The target is RsfS from Spirochaetota, a ribosomal silencing factor. Its binding site spans helices, strands and loops, mixing aromatic and aliphatic side chains with charged ones.

The target sequence is: MKRAALALAEEISSHKGENTVLIDLTGKSSWTDYFLISTVNSLGHLKGMVRNVKERLAELGVELLQRHKRIGEDGWELIDCGFLVIHLMTKEMRDFYDLERLWFEGDVIFRE

The binder is a nanobody that starts as: QVQLVESGGGLVQAGGSLRLSCAASGSISRIYVMGWYRQAPGKERELVAAINLRKDKTYYADSVKGRFTISRDNAKNTVYLQMNSLKPEDTAVYYCAATFPGGKEFYWGQGTQVTVSS

The predicted pose of the binder on its target:
Amino acid sequence: MKRAALALAEEISSHKGENTVLIDLTGKSSWTDYFLISTVNSLGHLKGMVRNVKERLAELGVELLQRHKRIGEDGWELIDCGFLVIHLMTKEMRDFYDLERLWFEGDVIFRE
Amino acid sequence: QVQLVESGGGLVQAGGSLRLSCAASGSISRIYVMGWYRQAPGKERELVAAINLRKDKTYYADSVKGRFTISRDNAKNTVYLQMNSLKPEDTAVYYCAATFPGGKEFYWGQGTQVTVSS
């Protein structure tokens, strides 16, 4: 599970996700084991990144739950794998929500 | 769980104003963000305005900046959307939303219709 989370962080960073952060929450959260967040620079980049992430998860044999949570176009996509949650956000949305602050007790295991 | 009740929608002439209210009740202590989405017929629901209850920060979609103001009354667990200089393009069902920390999980109100006539 940790290896898959790291692979996704590398995938996102390699596709120009900015400020990609992976937090290990194992034993510290009932929500998930890994929290992954990255910044995209446009809605087009967001759509392309969602596709890349879903393809990479399929290669790793990871089941997706994200398709059940379409709310609308707002510069924020969540991809929920159960053990891993992936937030792809525009800078404005990321700064507004400040989700990383919720997990200050987690261990950062990837940052680019 | 969390219940959200919107009020204040209606019919208004272009250039007019409306004030929407959203009262939250139930298990509300962990709500992180409250805001307003809108959905016009045949379109996706879109984020209009939101307030981060922990940081007292606001967000506005570009289409409403300078015309709409979101605010809150913590004593009443209520969020308001003041909508000024309304345009026909603002016609939609307006939904109050509350976000629980840790994910993109939303609690929704029933919606209130806003109709702006020219």

Numbering runs sequentially along each chain rather than by an antibody scheme. All structures and effects on binding described here are computed, not measured. Each design is compared with its parent, the best design up to that point.

Is the binder improved by Y32F/P101A? It appears not; predicted binding worsens. In the parent, Tyr32 of CDR1 lies against the target's Tyr97 and Leu102 and hydrogen-bonds to the backbone of Tyr97 and Asp98. Pro101 of CDR3 also meets target Leu102. The mutations remove a hydroxyl and a loop-stiffening ring, but the design cannot be placed reliably on the target, and neither loss can be singled out.

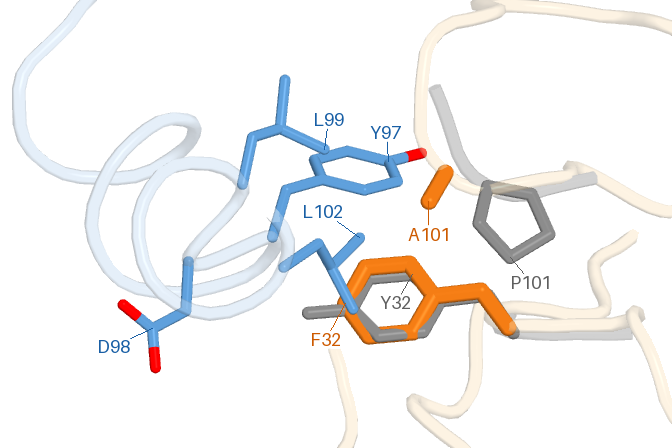
Y32F/P101A near target Tyr97, Asp98, Leu99 and Leu102, with old side chains gray, new ones orange and target residues blue. These views use one predicted model apiece and draw its polar contacts as dashes; the text counts only contacts that most of the models share.

Should we worry that Y32F/K104I might wreck binding? No, it is predicted to enhance it. Binder Phe32 gives up the hydrogen bonds but adds target Leu99 to its neighbors. In CDR3, Lys104 loses its salt bridge to target Asp74 and its hydrogen bond to the Trp76 backbone; isoleucine instead nestles against Trp31, Arg67, Leu78 and Val85. Nonpolar packing may outweigh the lost polar bonds, though the credit cannot be divided. Both mutations carry forward.

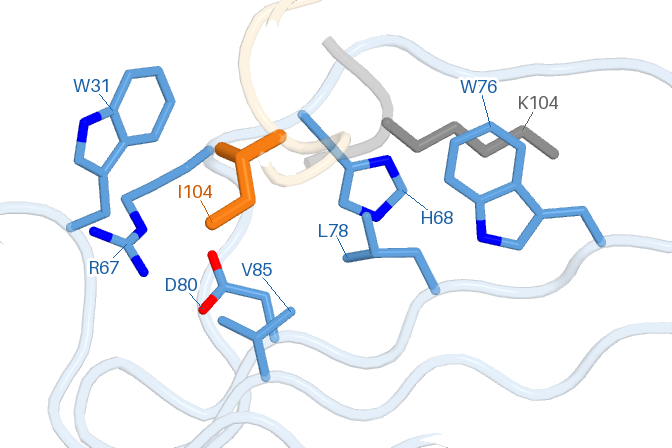
K104I among target residues including Trp31, Arg67, Trp76, Leu78 and Val85.

Does A50Y make the binder less effective? Yes, far less effective in the prediction. Ala50 of CDR2 rests its methyl group on the target's helical Phe96. With tyrosine there, no dependable binding arrangement emerges. The likely reason is crowding, since a space that suits alanine may have no room for a second aromatic ring.

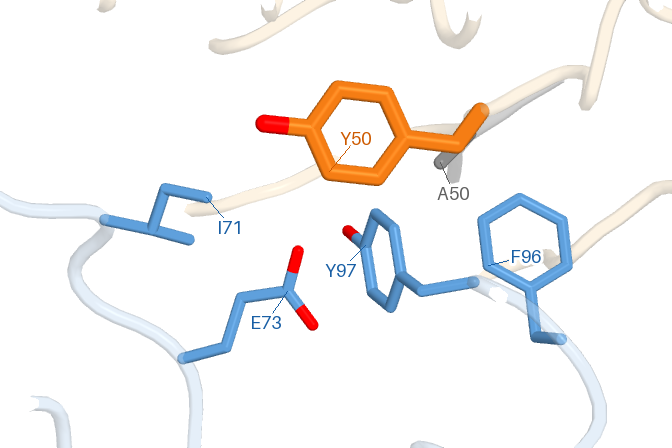
A50Y beside target Ile71, Glu73, Phe96 and Tyr97.

Does A50S/I104Q improve the binder? It appears not; computed binding falls sharply. Both mutations put polar groups where the parent has hydrocarbon, one against target Phe96 and the other against Trp31, Arg67, Leu78 and Val85. Burying such groups without hydrogen-bond partners is costly, which may explain the result, but the modelled complex is too uncertain to show it.

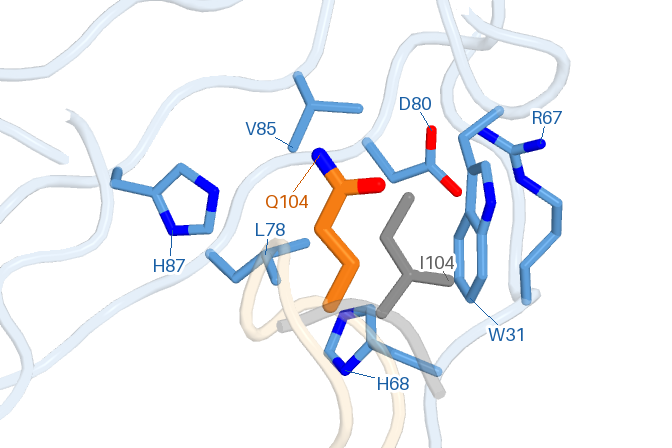
I104Q laid onto the parent's pose, near target Trp31, Arg67, Leu78 and Val85.

Is there reason to fear that Y59G harms binding? Yes, binding is predicted to become much worse. The ring of Tyr59 in CDR2 covers the target's Glu92, Met93 and Phe96. Glycine offers no side chain to this helical surface and loosens the backbone. The design finds no trustworthy fit, suggesting that the ring is an important support.

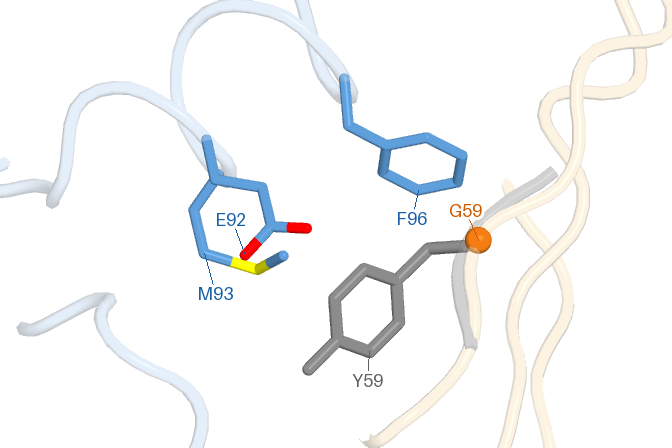
Y59G laid onto the parent's pose, with target Glu92, Met93 and Phe96.

Does G102N leave the binder less effective? No, it is predicted to be more effective. Gly102 of CDR3 makes a backbone hydrogen bond to target His87, whereas asparagine leans on target Trp31. Binder Ile104 also leaves target Val85, and binder Glu105 leaves Trp31. A flat amide against the tryptophan ring, or a less floppy loop, may repay these losses. G102N joins the parent.

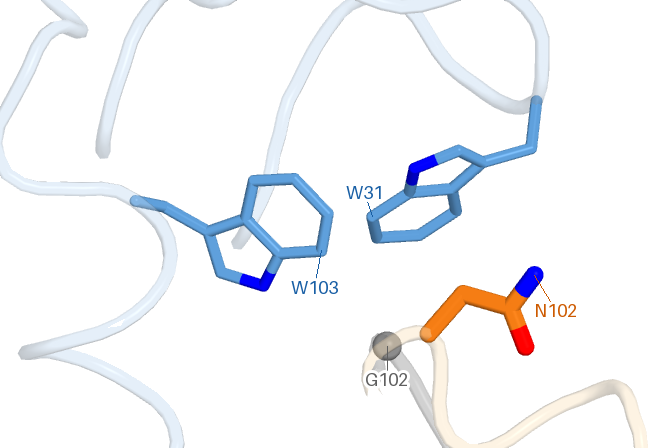
G102N with target Trp31 and Trp103.

Is F32T an improvement? It appears not; modelled binding weakens. Binder Phe32 reaches the target's Tyr97, Leu99 and Leu102, while threonine only grazes Leu102. Elsewhere, contacts with target His87 and Val85 return, but binder Arg45 loses a backbone hydrogen bond to target Glu73, and binder Thr99 parts from target Trp76. Threonine is probably too short and polar for this oily patch.

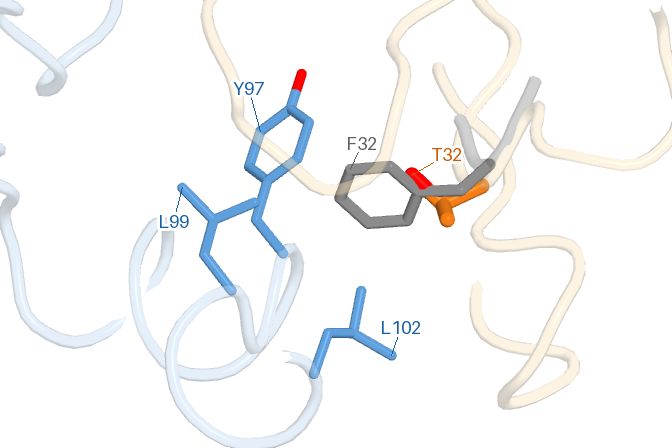
F32T facing target Tyr97, Leu99 and Leu102.

Should we be concerned that G103A might spoil binding? No, it is expected to strengthen it. Gly103 of CDR3 only brushes the target's Arg70, Trp76 and Leu78. Alanine settles on Trp76, although binder Ile104 loses touch with Leu78. The added methyl plausibly fills a small gap over the target's strand while steadying the loop. The mutation is kept.

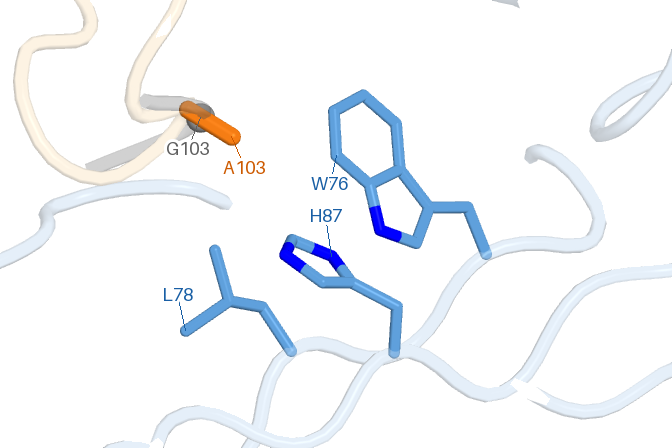
G103A near target Trp76, Leu78 and His87.

Does A103V render the binder less effective? Yes, it is computed to bind less well. Valine keeps alanine's contact with target Trp76 and adds Leu78, His87 and Leu99, so the contacts alone do not explain the decline. Its branched side chain may crowd the site or strain CDR3, a reminder that touching more of the target need not help.

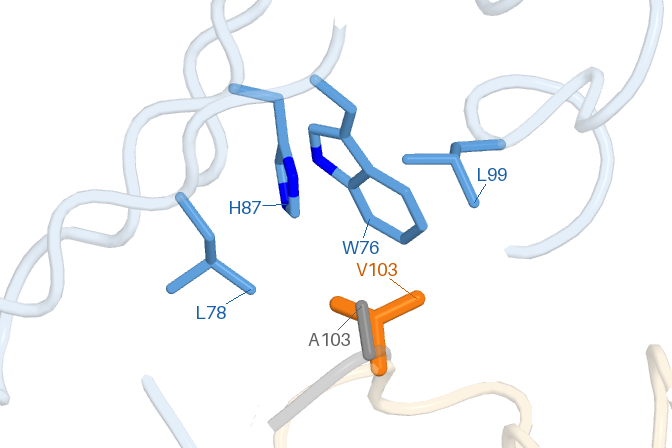
A103V among target Trp76, Leu78, His87 and Leu99.

Is the binder better with F32L? It appears so; predicted binding improves. Leucine retains target Leu102 but gives up the ring's contacts with Tyr97 and Leu99, and binder Ile104 moves off target His68. These losses do not account for a gain. Perhaps leucine fits more comfortably than phenylalanine while supplying the nonpolar reach that threonine lacks. This design becomes the parent.

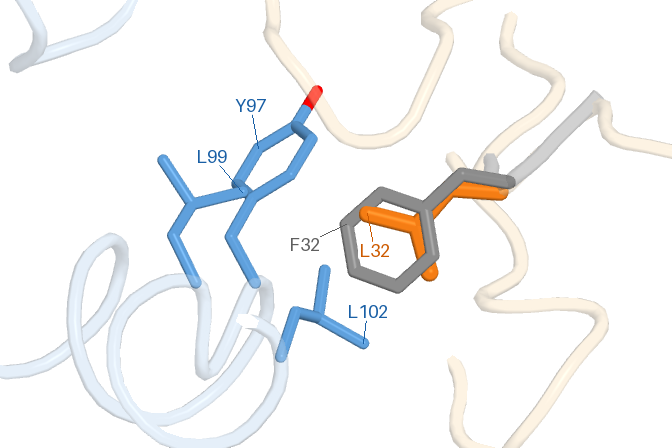
F32L beside target Tyr97, Leu99 and Leu102.

Should we worry about L32F/P101L damaging binding? Yes, binding is predicted to worsen. Binder Phe32 regains target Tyr97 and Leu99, while Leu101, like the proline it replaces, only skims target Leu102 and Trp103. Binder Ala103 shifts from target Trp76 to Leu99. Undoing the favorable F32L probably contributes, so the effect of replacing proline remains unclear.

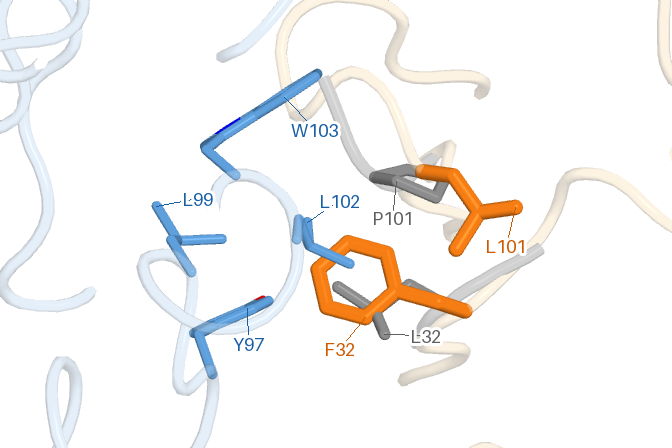
L32F/P101L with target Tyr97, Leu99, Leu102 and Trp103.

Does N102G/A103G make the binder less effective? Yes, by a wide predicted margin. In this parent, Asn102 lies against the target's Trp31 and Trp103, and Ala103 against Trp76. Gly102 recovers its backbone hydrogen bond to target His87, but Gly103 makes only glancing contacts, and framework Leu47 loses a backbone hydrogen bond to target Glu73. As the single mutations suggest, small side chains seem to serve this tryptophan-rich surface better than flexible glycines.

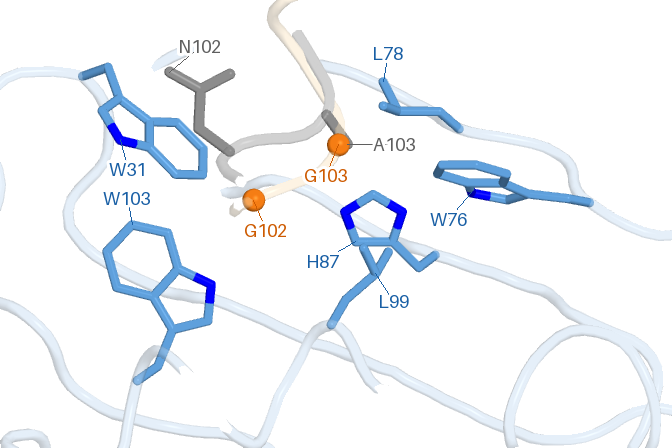
N102G/A103G near target residues including Trp31, Trp76, His87 and Trp103.

Is the binder improved by P101I? It appears not; computed binding is much poorer. Binder Pro101 lightly touches the target's Leu99, Leu102 and Trp103. Isoleucine presses more firmly on Leu102, but binder Ala103 again trades target Trp76 for Leu99. Because this mutation comes alone, it suggests that proline matters for shaping CDR3 and positioning its neighbors, more than for its own contacts.

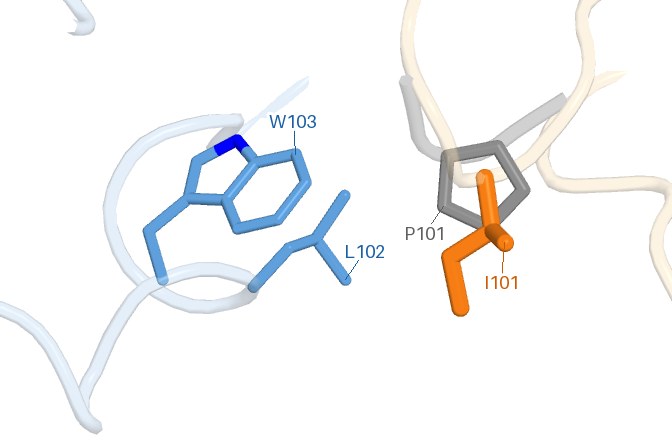
P101I next to target Leu102 and Trp103.

Is there cause to fear that A50Y/N102D might wreck binding? Yes, predicted binding deteriorates badly, and no reliable complex emerges. Tyrosine again replaces the methyl facing target Phe96, while aspartate brings a negative charge to the position beside target Trp31 and Trp103. A50Y is very damaging by itself in an earlier parent, so this design says little about aspartate.

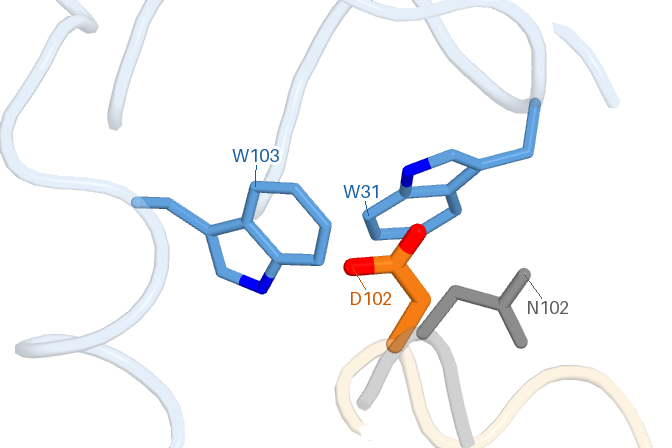
N102D laid onto the parent's pose, with target Trp31 and Trp103.

Does Y59F render the binder less effective? No, it is predicted to be about equally effective. Phenylalanine covers the same target residues as tyrosine: Glu92, Met93 and Phe96. Set beside Y59G, this implies that the ring does the work and the hydroxyl is dispensable. With no clear gain, the parent keeps Tyr59.

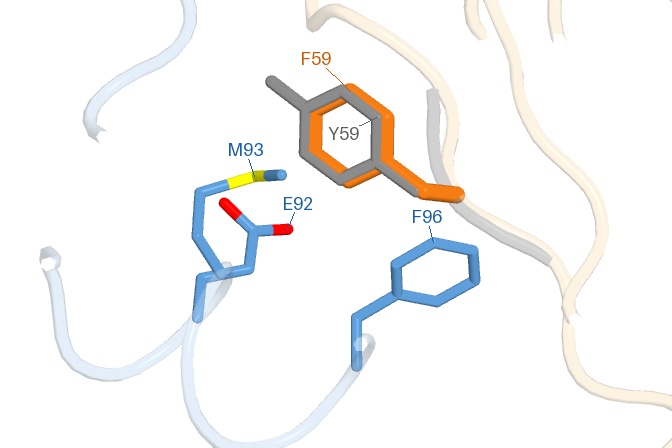
Y59F against target Glu92, Met93 and Phe96.

Does I104S improve the binder? It appears not; modelled binding drops steeply. Binder Ile104 sits against the target's Trp31 and Arg67. Serine stays on Trp31 and even hydrogen-bonds to it, but no longer reaches Arg67. The new bond is apparently a poor exchange for the larger nonpolar surface of isoleucine.

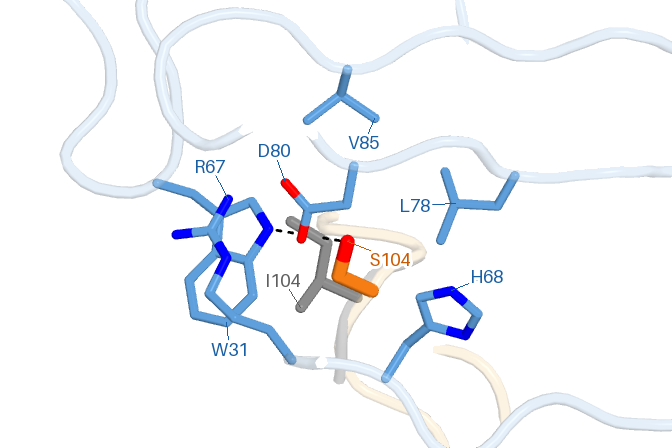
I104S among target residues including Trp31, Arg67, His68 and Leu78.

Should we worry that R54V/A103L might harm binding? Yes, it is predicted to suffer greatly. Arg54 of CDR2 lies along target Leu102, whereas valine finds no lasting partner. Binder Leu103 keeps target Trp76 and spreads to His87, Tyr97 and Leu99, while binder Thr99 comes off Trp76. Crowding at position 103 would agree with A103V, but losing the arginine could matter too.

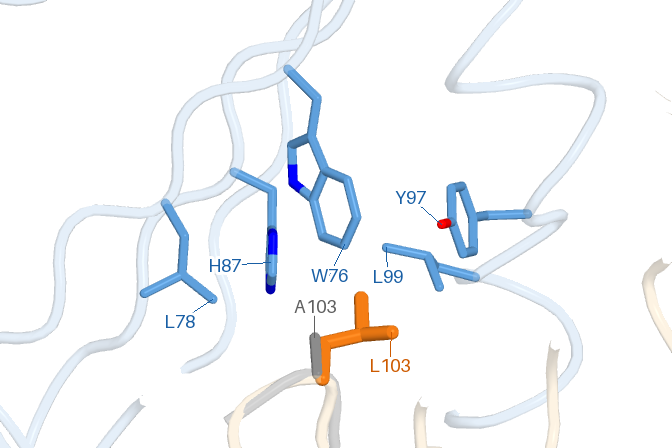
A103L surrounded by target Trp76, Leu78, His87, Tyr97 and Leu99.

The best design overall is the one produced by F32L. It differs from the starting nanobody by Y32L/G102N/G103A/K104I and is predicted to bind far better, with a confidently modelled interface.

Its sequence is: QVQLVESGGGLVQAGGSLRLSCAASGSISRILVMGWYRQAPGKERELVAAINLRKDKTYYADSVKGRFTISRDNAKNTVYLQMNSLKPEDTAVYYCAATFPNAIEFYWGQGTQVTVSS

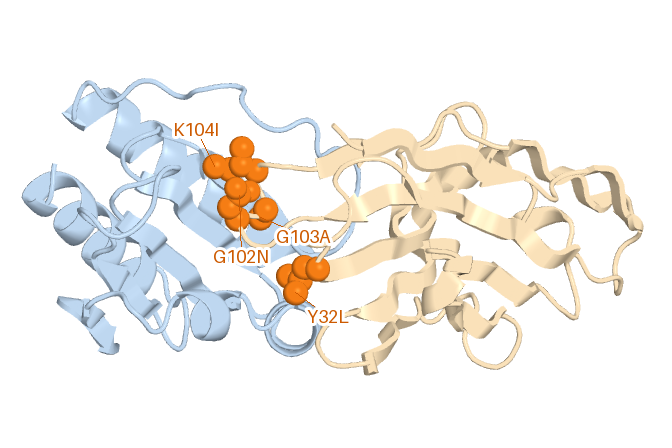
The whole final complex, with the target pale blue, the binder pale orange and the side chains that differ from the start as orange spheres.

Against the target's helical surface, the predictions favor closely fitted nonpolar groups. Target Phe96 is best met by a small alanine at binder position 50 and an aromatic ring, tyrosine or phenylalanine, at 59. At binder position 32, facing target Leu102, leucine does better than phenylalanine, which does better than threonine. Polar links surround this core, including binder Asn52 to the Phe96 backbone, Lys55 to target Asp98, and framework hydrogen bonds to target Lys69, Glu73 and Asp74, though no mutation tests them directly.

In CDR3, the predictions favor proline at 101, probably for loop shape, asparagine at 102 against target Trp31 and Trp103, alanine at 103 on target Trp76, and hydrophobic isoleucine at 104 against target Trp31 and Arg67. They argue against bulk at binder positions 50 and 103, glycine at 59, 102 or 103, replacing Pro101, and a small polar residue at 104. On this target, a side chain of suitable size tends to do more for predicted binding than an extra contact or hydrogen bond.